The target is the ubiquitin-like domain of Ubiquitin domain-containing protein 2 from Danio rerio.

Target sequence: CQLRLRLSTGRDLRLAVRTSDSVQQMKRRLQTQEGVAATSQRWFFSGRPLTDKMKLEELKISRDYVVQVIVSQPPT

Starting antibody Fv, with VH and VL each numbered sequentially: VH: QVQLVQSGAEVKKPGASVKVSCKASGYNFILSVMNWMRQAPGQGLEWMGWIIIVFRTPTYADKFQGRVTFTLDTSISTAYMELSRLRSDDTAVYYCARVPPYPSGSVPPDIWGQGTLVTVSS VL: DVVMTQSPLSLPVTLGQPASISCRSSQSLVSFNVPTYLHWYLQKPGQSPQLLIYEVSNRFSGVPDRFSGSGSGTDFTLKISRVEAEDVGVYYCMQSTHWPPTFGQGTKLEIK

In silico complex, binder last:
């Protein structure tokens, strides 16, 4: 399925994901697609944080909803 | 250094509103999340909600939904909490607290403001 | 909401002796291999809360190693190996595994 994302960089995009994906796996897909390190990503839905081991199928996110992603620099 | 400085104490009558400011310095304010908590005199801590700053997305605890509003002035790195229709049981110290911009799971607030006493009395 | 219950509510201790504070949640804080987001704060007299321990057992930056956290499921413990005068205040546990975040009612540590 396609997940709508809004990044803190100002970009709106769609990400191809599976309903069985964890948030961590979805972060890796975003990394592959946009070049943003998974470790620099913080994901939120409806103002609530999505933690790495939560699964998309458990979140009940419809296609009309937007997941917000804060992108920061990795730690040094 | 990371710092959150809140506005001064306020005395309000029941039915009024109060707006508490929280000015941030020393870190990336835009990429962080700001929490609001309160503490009634002699009581424990109560989470009121938070705001994802870059997206201006507030989330309010159910208890405060409809009475609290979180706003921002990003030009001066300041967050605001406004609580309306005040009652005597809203007397408390109100705190802002940041979740750092650094990515990790559900990281708790690490830096808190000094607190703002709001007293509601007739 | 997840209720966090602390014991004891009042903890008088002798300087240099160990102290132990318990925190119990009304629901398990384990969910789908999610790390347990159980945290500890100290509020010293007249001050705002300060983070001591995050995710059960990790000491926050600048926190002395005499503070340690442990536990799993519904039962969690904060230990102070040797209490110092600067440790006086109210200790709160907080969970953020379940929405919304909730705090324990606090444990007041005093020097007797």
């Amino acid at each position: 399925c396609q997940l709508r994302l809004r990044l803190s960089t100002g970009r709106d995009l769609r990400l191809a994901v599976r309903t069985s994906d964890s948030v961590q796996q979805m972060k890796r897909r975003l990394q592959t697609q946009e070049g943003v390190a998974a470790t620099s990503q913080r994901w939120f839905f409806s103002g609530r944080p999505l933690t790495d081991k939560m699964k998309l199928e458990e979140l009940k996110i419809s296609r009309d909803y937007v997941v917000q992603v804060i992108v920061s620099q990795p730690p040094t | 250094q990371v710092q959150l400085v809140q506005s001064g104490a306020e005395v309000k009558k029941p039915g009024a509103s109060v707006k508490v400011s929280c000015k941030a310095s020393g870190y990336n304010f835009i990429l962080s999340v700001m929490n609001w908590m309160r503490q009634a005199p002699g009581q424990g801590l109560e989470w009121m909600g938070w705001i994802i700053i870059v997206f201006r997305t507030p989330t309010y605890a159910d208890k405060f939904q409809g009475r609290v509003t979180f706003t921002l002035d990003t030009s001066i790195s300041t967050a605001y909490m406004e609580l309306s229709r005040l009652r005597s049981d809203d007397t408390a110290v109100y705190y802002c607290a940041r979740v750092p911009p650094y990515p990790s799971g559900s990281v708790p607030p690490d830096i808190w403001g000094q607190g703002t006493l709001v007293t509601v009395s007739s | 909401d997840v209720v966090m219950t602390q014991s004891p509510l009042s903890l008088p201790v002798t300087l240099g002796q160990p102290a132990s504070i318990s925190c119990r949640s009304s629901q398990s804080l384990v969910s789908f291999n999610v790390p347990t987001y159980l945290h500890w704060y100290l509020q010293k007299p007249g001050q705002s809360p300060q983070l001591l321990i995050y995710e059960v057992s990790n000491r926050f930056s600048g926190v002395p190693d005499r503070f340690s956290g442990s536990g799993s499921g519904t039962d969690f413990t904060l230990k102070i190996s040797r209490v110092e005068a600067e440790d006086v205040g109210v200790y709160y546990c907080m969970q953020s595994t379940h929405w919304p975040p909730t705090f324990g009612q606090g444990t007041k540590l005093e020097i007797k």

All structures and binding outcomes described here are computed predictions, not measurements.

Trial 1 makes the swap VH F55H, and the variant is predicted to bind far worse than the starting design. VH Phe55, in CDR-H2, lies against target Arg6, Leu7, Ser8, Gln68 and Val69, a surface formed mostly by strands. With histidine there, the complex cannot be modelled reliably, so no new contacts can be assigned. The smaller, more polar ring probably covers this surface poorly. The starting design remains the parent sequence.

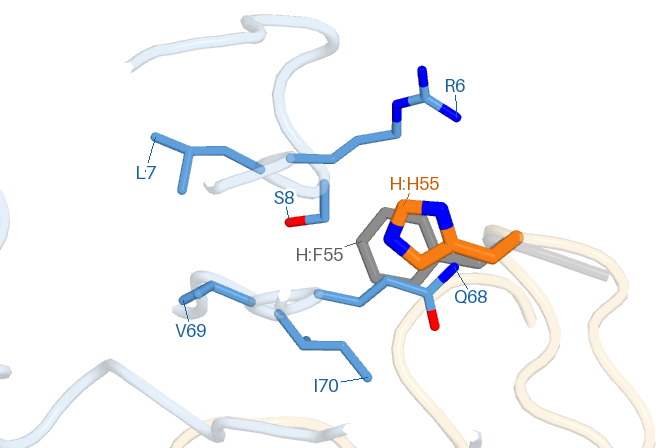
VH F55H is laid onto the parent's pose near target Arg6, Leu7, Ser8, Gln68, Val69 and Ile70, with the old side chain gray, the new one orange and target residues blue. The close-ups each come from a single predicted structure, whose polar contacts are dashed; the discussion ignores those that don't recur across predictions.

Trial 2 tests VH F55S. Computed binding goes down sharply, again with no dependable placement of the antibody. Serine offers only a short polar side chain where the phenyl ring spanned the target segments around Leu7 and Val69, and the loss of that nonpolar cover is the likely cost. The swap is dropped.

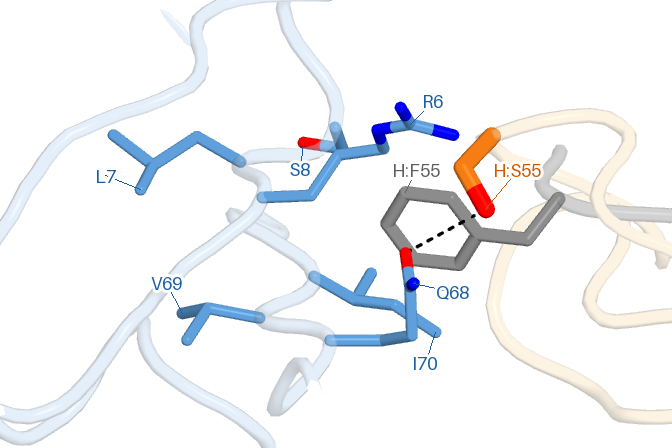
VH F55S is shown beside target Arg6, Leu7, Ser8, Gln68, Val69 and Ile70.

In trial 3, VH V99D is predicted to improve binding. VH Val99, in CDR-H3, only grazes target Arg42, whereas aspartate forms a salt bridge with it. A carboxylate complements the positive charge of this strand residue in a way that valine cannot, which plausibly accounts for the gain. VH Asp99 enters the parent sequence.

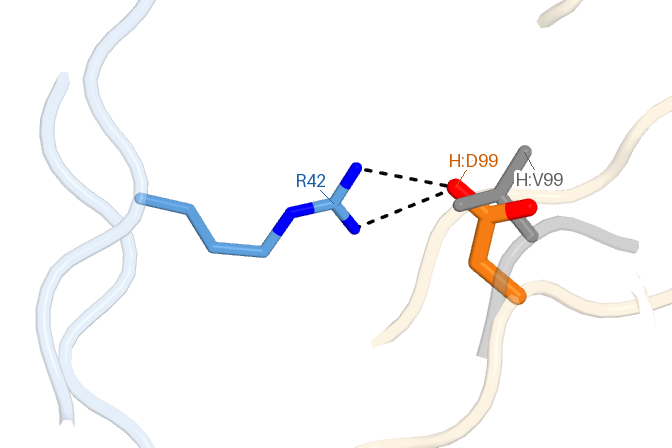
VH V99D is shown with target Arg42.

Trial 4 combines VH G105Q with VL F32P, and the pair is predicted to bind more tightly. In CDR-H3, VH Gly105 has marginal contact with target Arg42, while the longer glutamine brushes target Lys27, Leu50, Thr51 and Asp52. VL position 32, in CDR-L1, has no lasting target contact as either residue, but neighboring VL Asn33 gains a hydrogen bond from its backbone to target Thr51 and another to target Glu58. VH Ile52 loses its packing against target Ile70. Glutamine may add useful reach, or proline may reshape CDR-L1, and the trial cannot separate the two. Both swaps are carried forward.

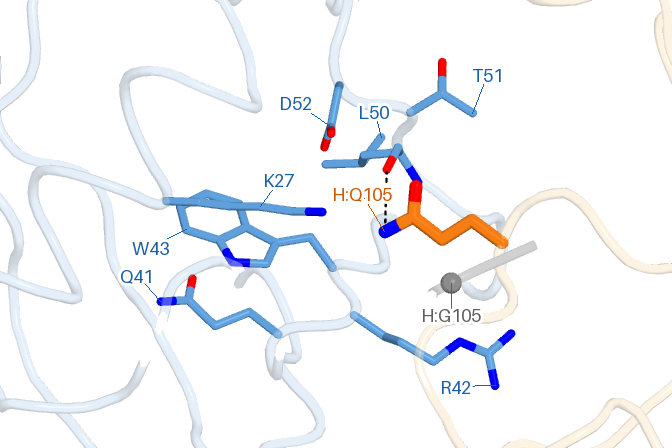
VH G105Q is shown among target residues including Lys27, Arg42, Leu50, Thr51 and Asp52.

Trial 5 introduces VH P108L, and computed binding goes up. Neither proline nor leucine at this CDR-H3 position keeps contact with the target. Elsewhere in the loop, VH Tyr102 gains a hydrogen bond to the backbone of target Ser40, and VH Gln105 settles against target Thr51 and bonds to the backbone of target Asp52. VL Asn33 loses the hydrogen bonds it had just acquired. The effect appears indirect, perhaps because removing proline's backbone constraint lets CDR-H3 sit differently. The swap is kept.

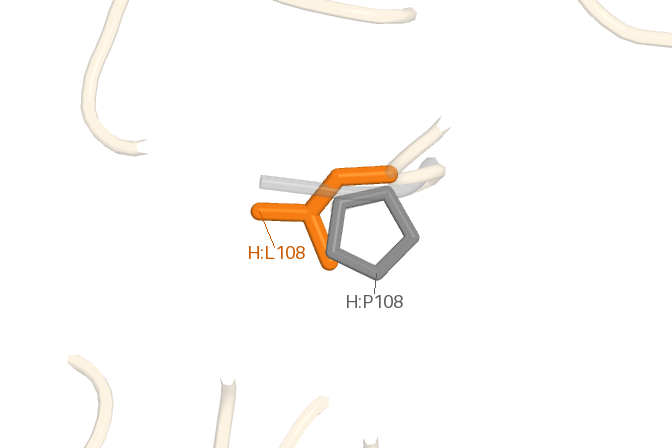
VH P108L is shown with no target residue near enough to draw.

Trial 6 pairs VH P100A with VL P35D and is predicted to stabilize the complex. The backbone of VH residue 100, in CDR-H3, hydrogen bonds to target Arg42 both before and after. In CDR-L1, VL Pro35 has no consistent partner, but aspartate rests against target Lys53 and forms a salt bridge with it. VL Asn33 gives up its own packing on that lysine, gaining a backbone-to-backbone hydrogen bond with target Met54 and a bond to target Glu58. The bond from VH Tyr102 to target Ser40 disappears. The new charge pair is a plausible explanation, although neither swap is tested alone. Both join the parent sequence.

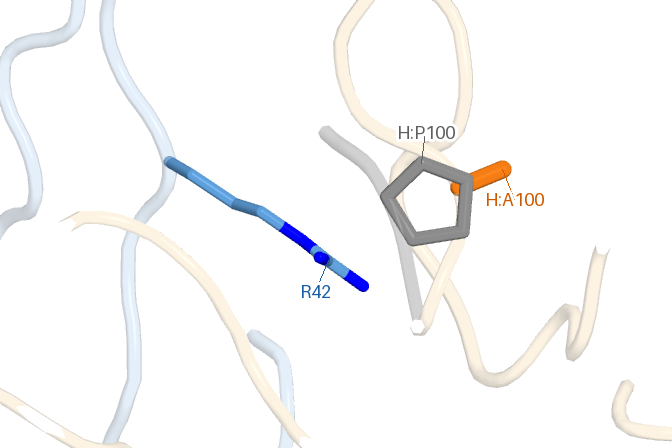
VH P100A is shown next to target Arg42.

In trial 7, VH Y102K leaves computed binding about the same. The CDR-H3 tyrosine leans on target Thr39, while lysine only skims target Arg42. VH Pro103 takes over the contact with target Thr39 and bonds through its backbone to target Lys27. VH Ser104 bonds to the backbone of target Asp52, as VH Gln105 loses its bonds to that residue and its packing on target Thr51. These gains and losses seem to balance, and the parent sequence stays as it is.

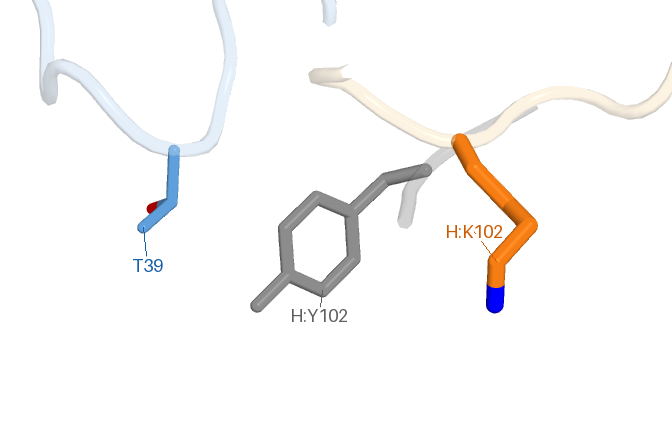
VH Y102K is shown with target Thr39.

Trial 8, VL N33D, is predicted to bind about as well as the parent sequence. The backbone hydrogen bond with target Met54 survives, but the bond to target Glu58 gives way to a close approach of like charges. That would usually be unfavorable, so the side chain's interaction with the glutamate probably matters little here. The swap is not kept.

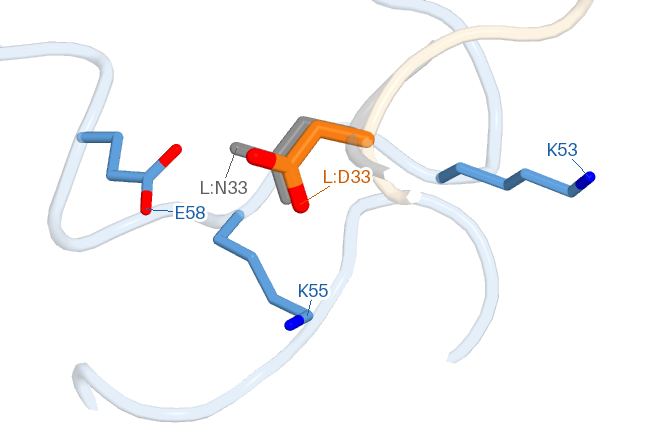
VL N33D is shown near target Lys53, Lys55 and Glu58.

Trial 9 makes VH F55L and VL P32H together, and the variant is predicted to bind more weakly. Of the patch under VH Phe55, leucine retains only target Gln68. VH Val54 shifts from target Ser8 to Ile70, and the hydrogen bonds from VH Thr57 to target Gln68 and from VH Ala100 to target Arg42 are lost. VL His32 grazes target Lys53, as proline did, and also target Glu58. Reduced CDR-H2 packing looks the likelier cause, though a cost from histidine cannot be excluded. Both swaps are dropped.

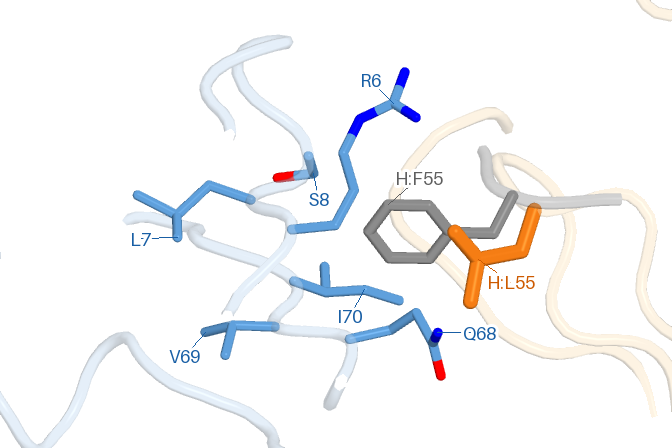
VH F55L is shown against target Arg6 to Ser8 and Gln68 to Ile70.

Trial 10 combines VH F55I and VH A100Y, which are predicted to impair binding severely. Isoleucine also keeps only target Gln68. VH Tyr100 makes glancing contact with target Arg42 in place of alanine's backbone hydrogen bond, which passes to VH Asp99. VH Val54 replaces VH Ile52 against target Ile70, and VH Pro101 reaches target Ser72, but VH Thr57 loses its bond to target Gln68 and VL Trp99 leaves target Pro49. A bulky tyrosine may disturb CDR-H3 on top of the lost phenyl contacts, though the individual costs are unresolved. Neither swap is retained.

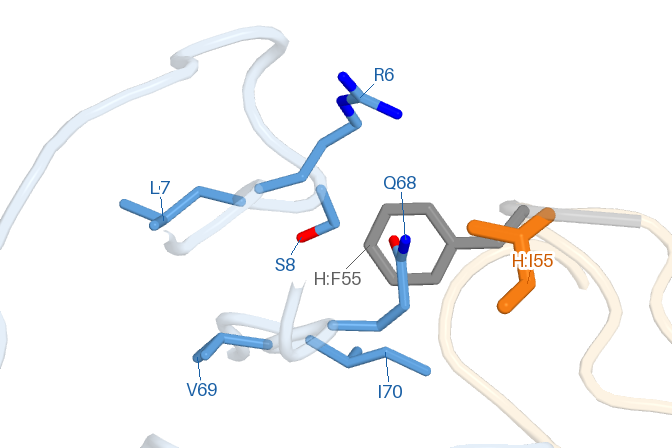
VH F55I is shown with target Arg6 to Ser8 and Gln68 to Ile70.

With VH S104T in trial 11, predicted binding is essentially unchanged. Serine at this CDR-H3 position scarcely reaches target Arg42, and threonine has no persistent contact, so the added methyl group seems to find nothing useful to do. The backbone bond from VH Ala100 to target Arg42 is lost without an evident penalty. The parent sequence keeps serine.

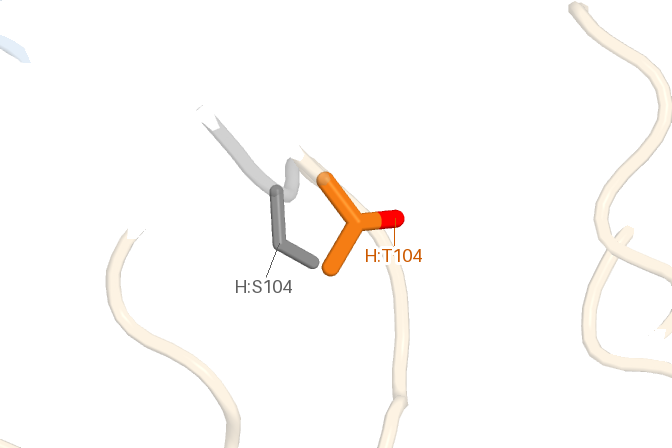
VH S104T is shown without target residues, as none lies close enough.

Trial 12 tests VH F55V, which is predicted to destabilize the complex. Valine contacts target Gln68 but gives up target Arg6, Leu7, Ser8 and Val69. Once more VH Thr57 loses its hydrogen bond, and VH Val54 takes over target Ile70 from VH Ile52. New packing of VH Tyr102 on target Pro75 and a bond from VH Gln105 to target Lys27 do not make up the difference. This single swap suggests that hydrophobicity is insufficient without the ring's reach and flat face. It is discarded.

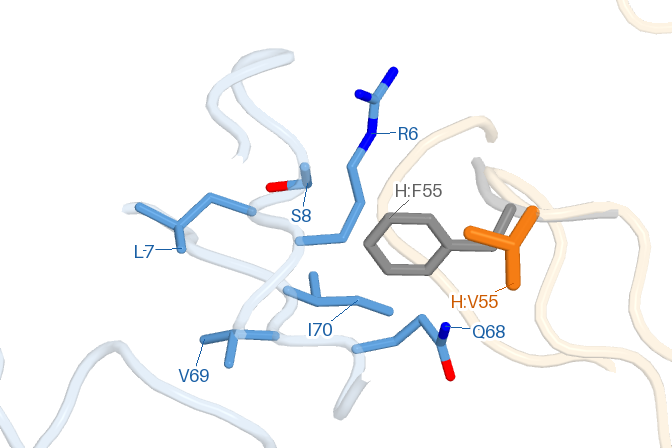
VH F55V is shown beside target Arg6 to Ser8 and Gln68 to Ile70.

Trial 13 makes VL V34Y, and computed binding holds about level. The CDR-L1 valine lightly touches target Thr51 and Lys53, whereas tyrosine lies against target Met54. VH Tyr102 also picks up target Pro75. The contacts do not explain why this extra packing brings no gain, and the swap is not carried forward.

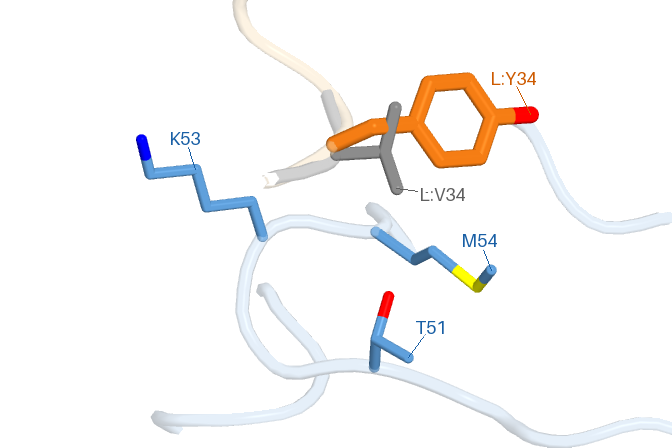
VL V34Y is shown with target Thr51, Lys53 and Met54.

Trial 14 joins VH Y102T to VL N33D, with no appreciable change in predicted binding. Threonine keeps only a faint version of tyrosine's contact with target Thr39. VL Asp33 preserves the backbone bond to target Met54 and loses the bond to target Glu58. As in trials 7 and 8, neither original side chain appears essential. The parent sequence is unchanged.

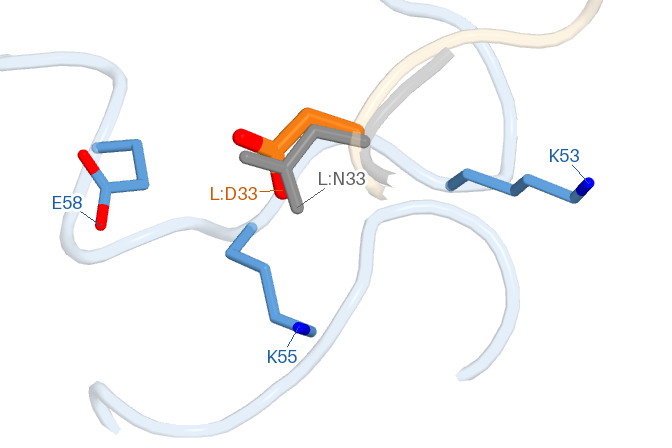
VL N33D is shown alongside target Lys53, Lys55 and Glu58.

In trial 15, VH L31Y with VH F55V is predicted to bind far more weakly. VH Leu31, in CDR-H1, sits against target Ile70, while tyrosine meets target Ser8 instead. VH Val55 again holds only target Gln68, VH Val54 loses target Ser8, and VH Thr57 loses its hydrogen bond. The drop is larger than for VH F55V alone, suggesting that tyrosine adds a cost in this background, perhaps by abandoning a good aliphatic contact. Both swaps are dropped.

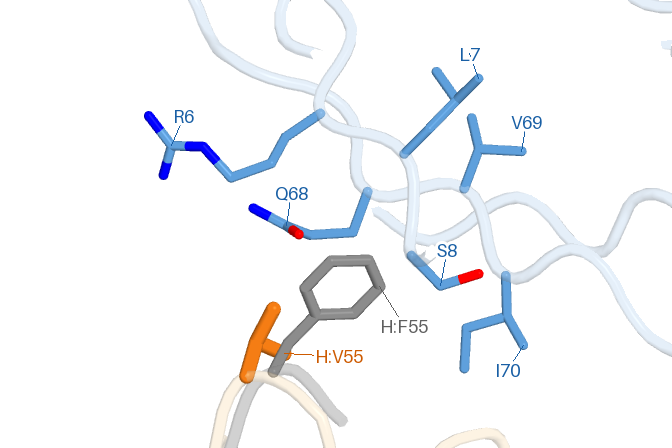
VH F55V is shown near target Arg6 to Ser8 and Gln68 to Ile70.

Trial 16, VL V34I, is predicted to have little effect on binding. Isoleucine keeps valine's glancing contacts with target Thr51 and Lys53 and adds an equally light one with target Met54. Together with the tyrosine variant, this suggests a position that accepts extra bulk without benefiting from it. Valine stays.

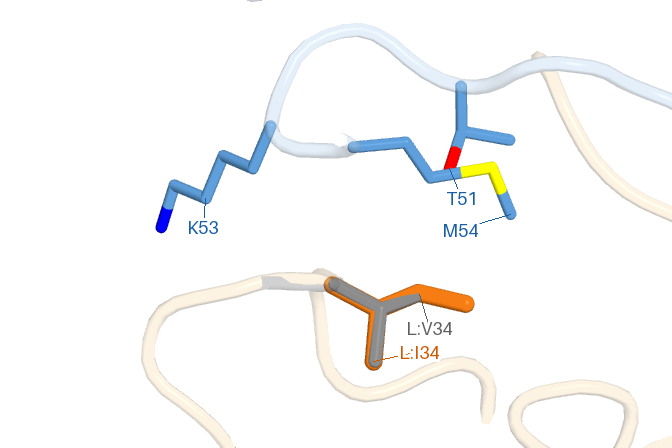
VL V34I is shown next to target Thr51, Lys53 and Met54.

Trial 17 makes VH I52Y and VH Q105Y, and computed binding goes down steeply. In CDR-H2, VH Tyr52 keeps isoleucine's contacts with target Phe44 and Gly47 and adds hydrogen bonds to the backbone of target Gly47 and Arg48, but cedes target Ile70 to VH Phe55. VH Tyr105 merely skims target Arg42, Pro49 and Thr51, losing glutamine's packing and its bonds to target Asp52. VH Ser106 also loses its backbone bond to target Arg42. Either large ring could be responsible, and neither swap is kept.

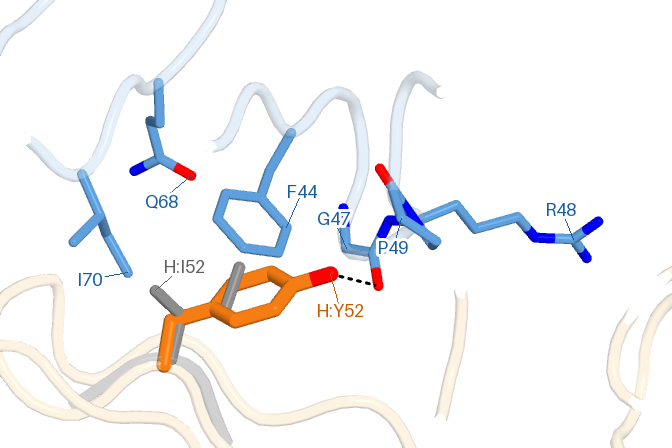
VH I52Y is shown among target Phe44, Gly47, Arg48, Pro49, Gln68 and Ile70.

The best design overall is the parent sequence from trial 6, carrying VH V99D, P100A, G105Q and P108L with VL F32P and P35D. It is predicted to bind far better than the starting design, and its interface is modelled with confidence.

Final sequence: VH: QVQLVQSGAEVKKPGASVKVSCKASGYNFILSVMNWMRQAPGQGLEWMGWIIIVFRTPTYADKFQGRVTFTLDTSISTAYMELSRLRSDDTAVYYCARDAPYPSQSVLPDIWGQGTLVTVSS VL: DVVMTQSPLSLPVTLGQPASISCRSSQSLVSPNVDTYLHWYLQKPGQSPQLLIYEVSNRFSGVPDRFSGSGSGTDFTLKISRVEAEDVGVYYCMQSTHWPPTFGQGTKLEIK

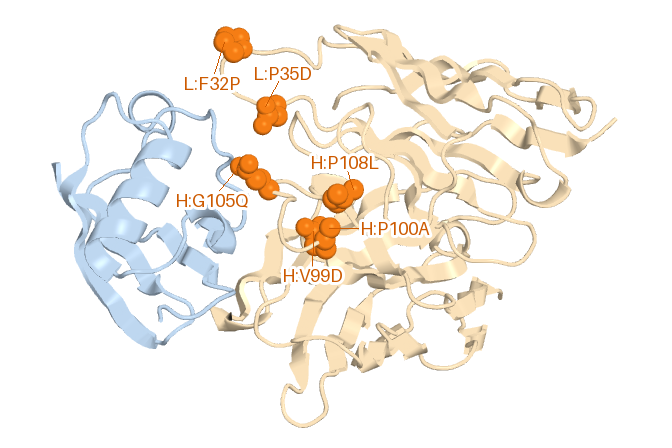
The whole final complex is shown with the target pale blue, the binder pale orange and the side chains that differ from the start as orange spheres.

The predictions favor a binder that covers the target's strands with well-fitted nonpolar side chains. The clearest preference is phenylalanine at VH 55, spanning target Arg6 to Ser8, Gln68 and Val69. Beside it, VH Leu31 and Ile52 cover target Ile70, VH Val33, Trp50 and Ile52 meet target Phe44, and VL Trp99 lies on target Arg48 and Pro49. VH Thr57 and Thr59 supply hydrogen bonds to target Gln68 and the backbone of target Gly47.

Around this core, the predictions favor complementary polar groups. Aspartate at VH 99, facing target Arg42, has support from a single swap. Aspartate at VL 35, facing target Lys53, and glutamine at VH 105, against target Thr51 and Asp52, have support only from paired swaps. Leucine is preferred to proline at VH 108, apparently for loop shape, while VH 102 and 104 and VL 33 and 34 tolerate the alternatives tried. The main change to avoid is a smaller or more polar residue at VH 55. Tyrosine at VH 31, 52, 100 or 105 also warrants caution, although each is tested only alongside another swap.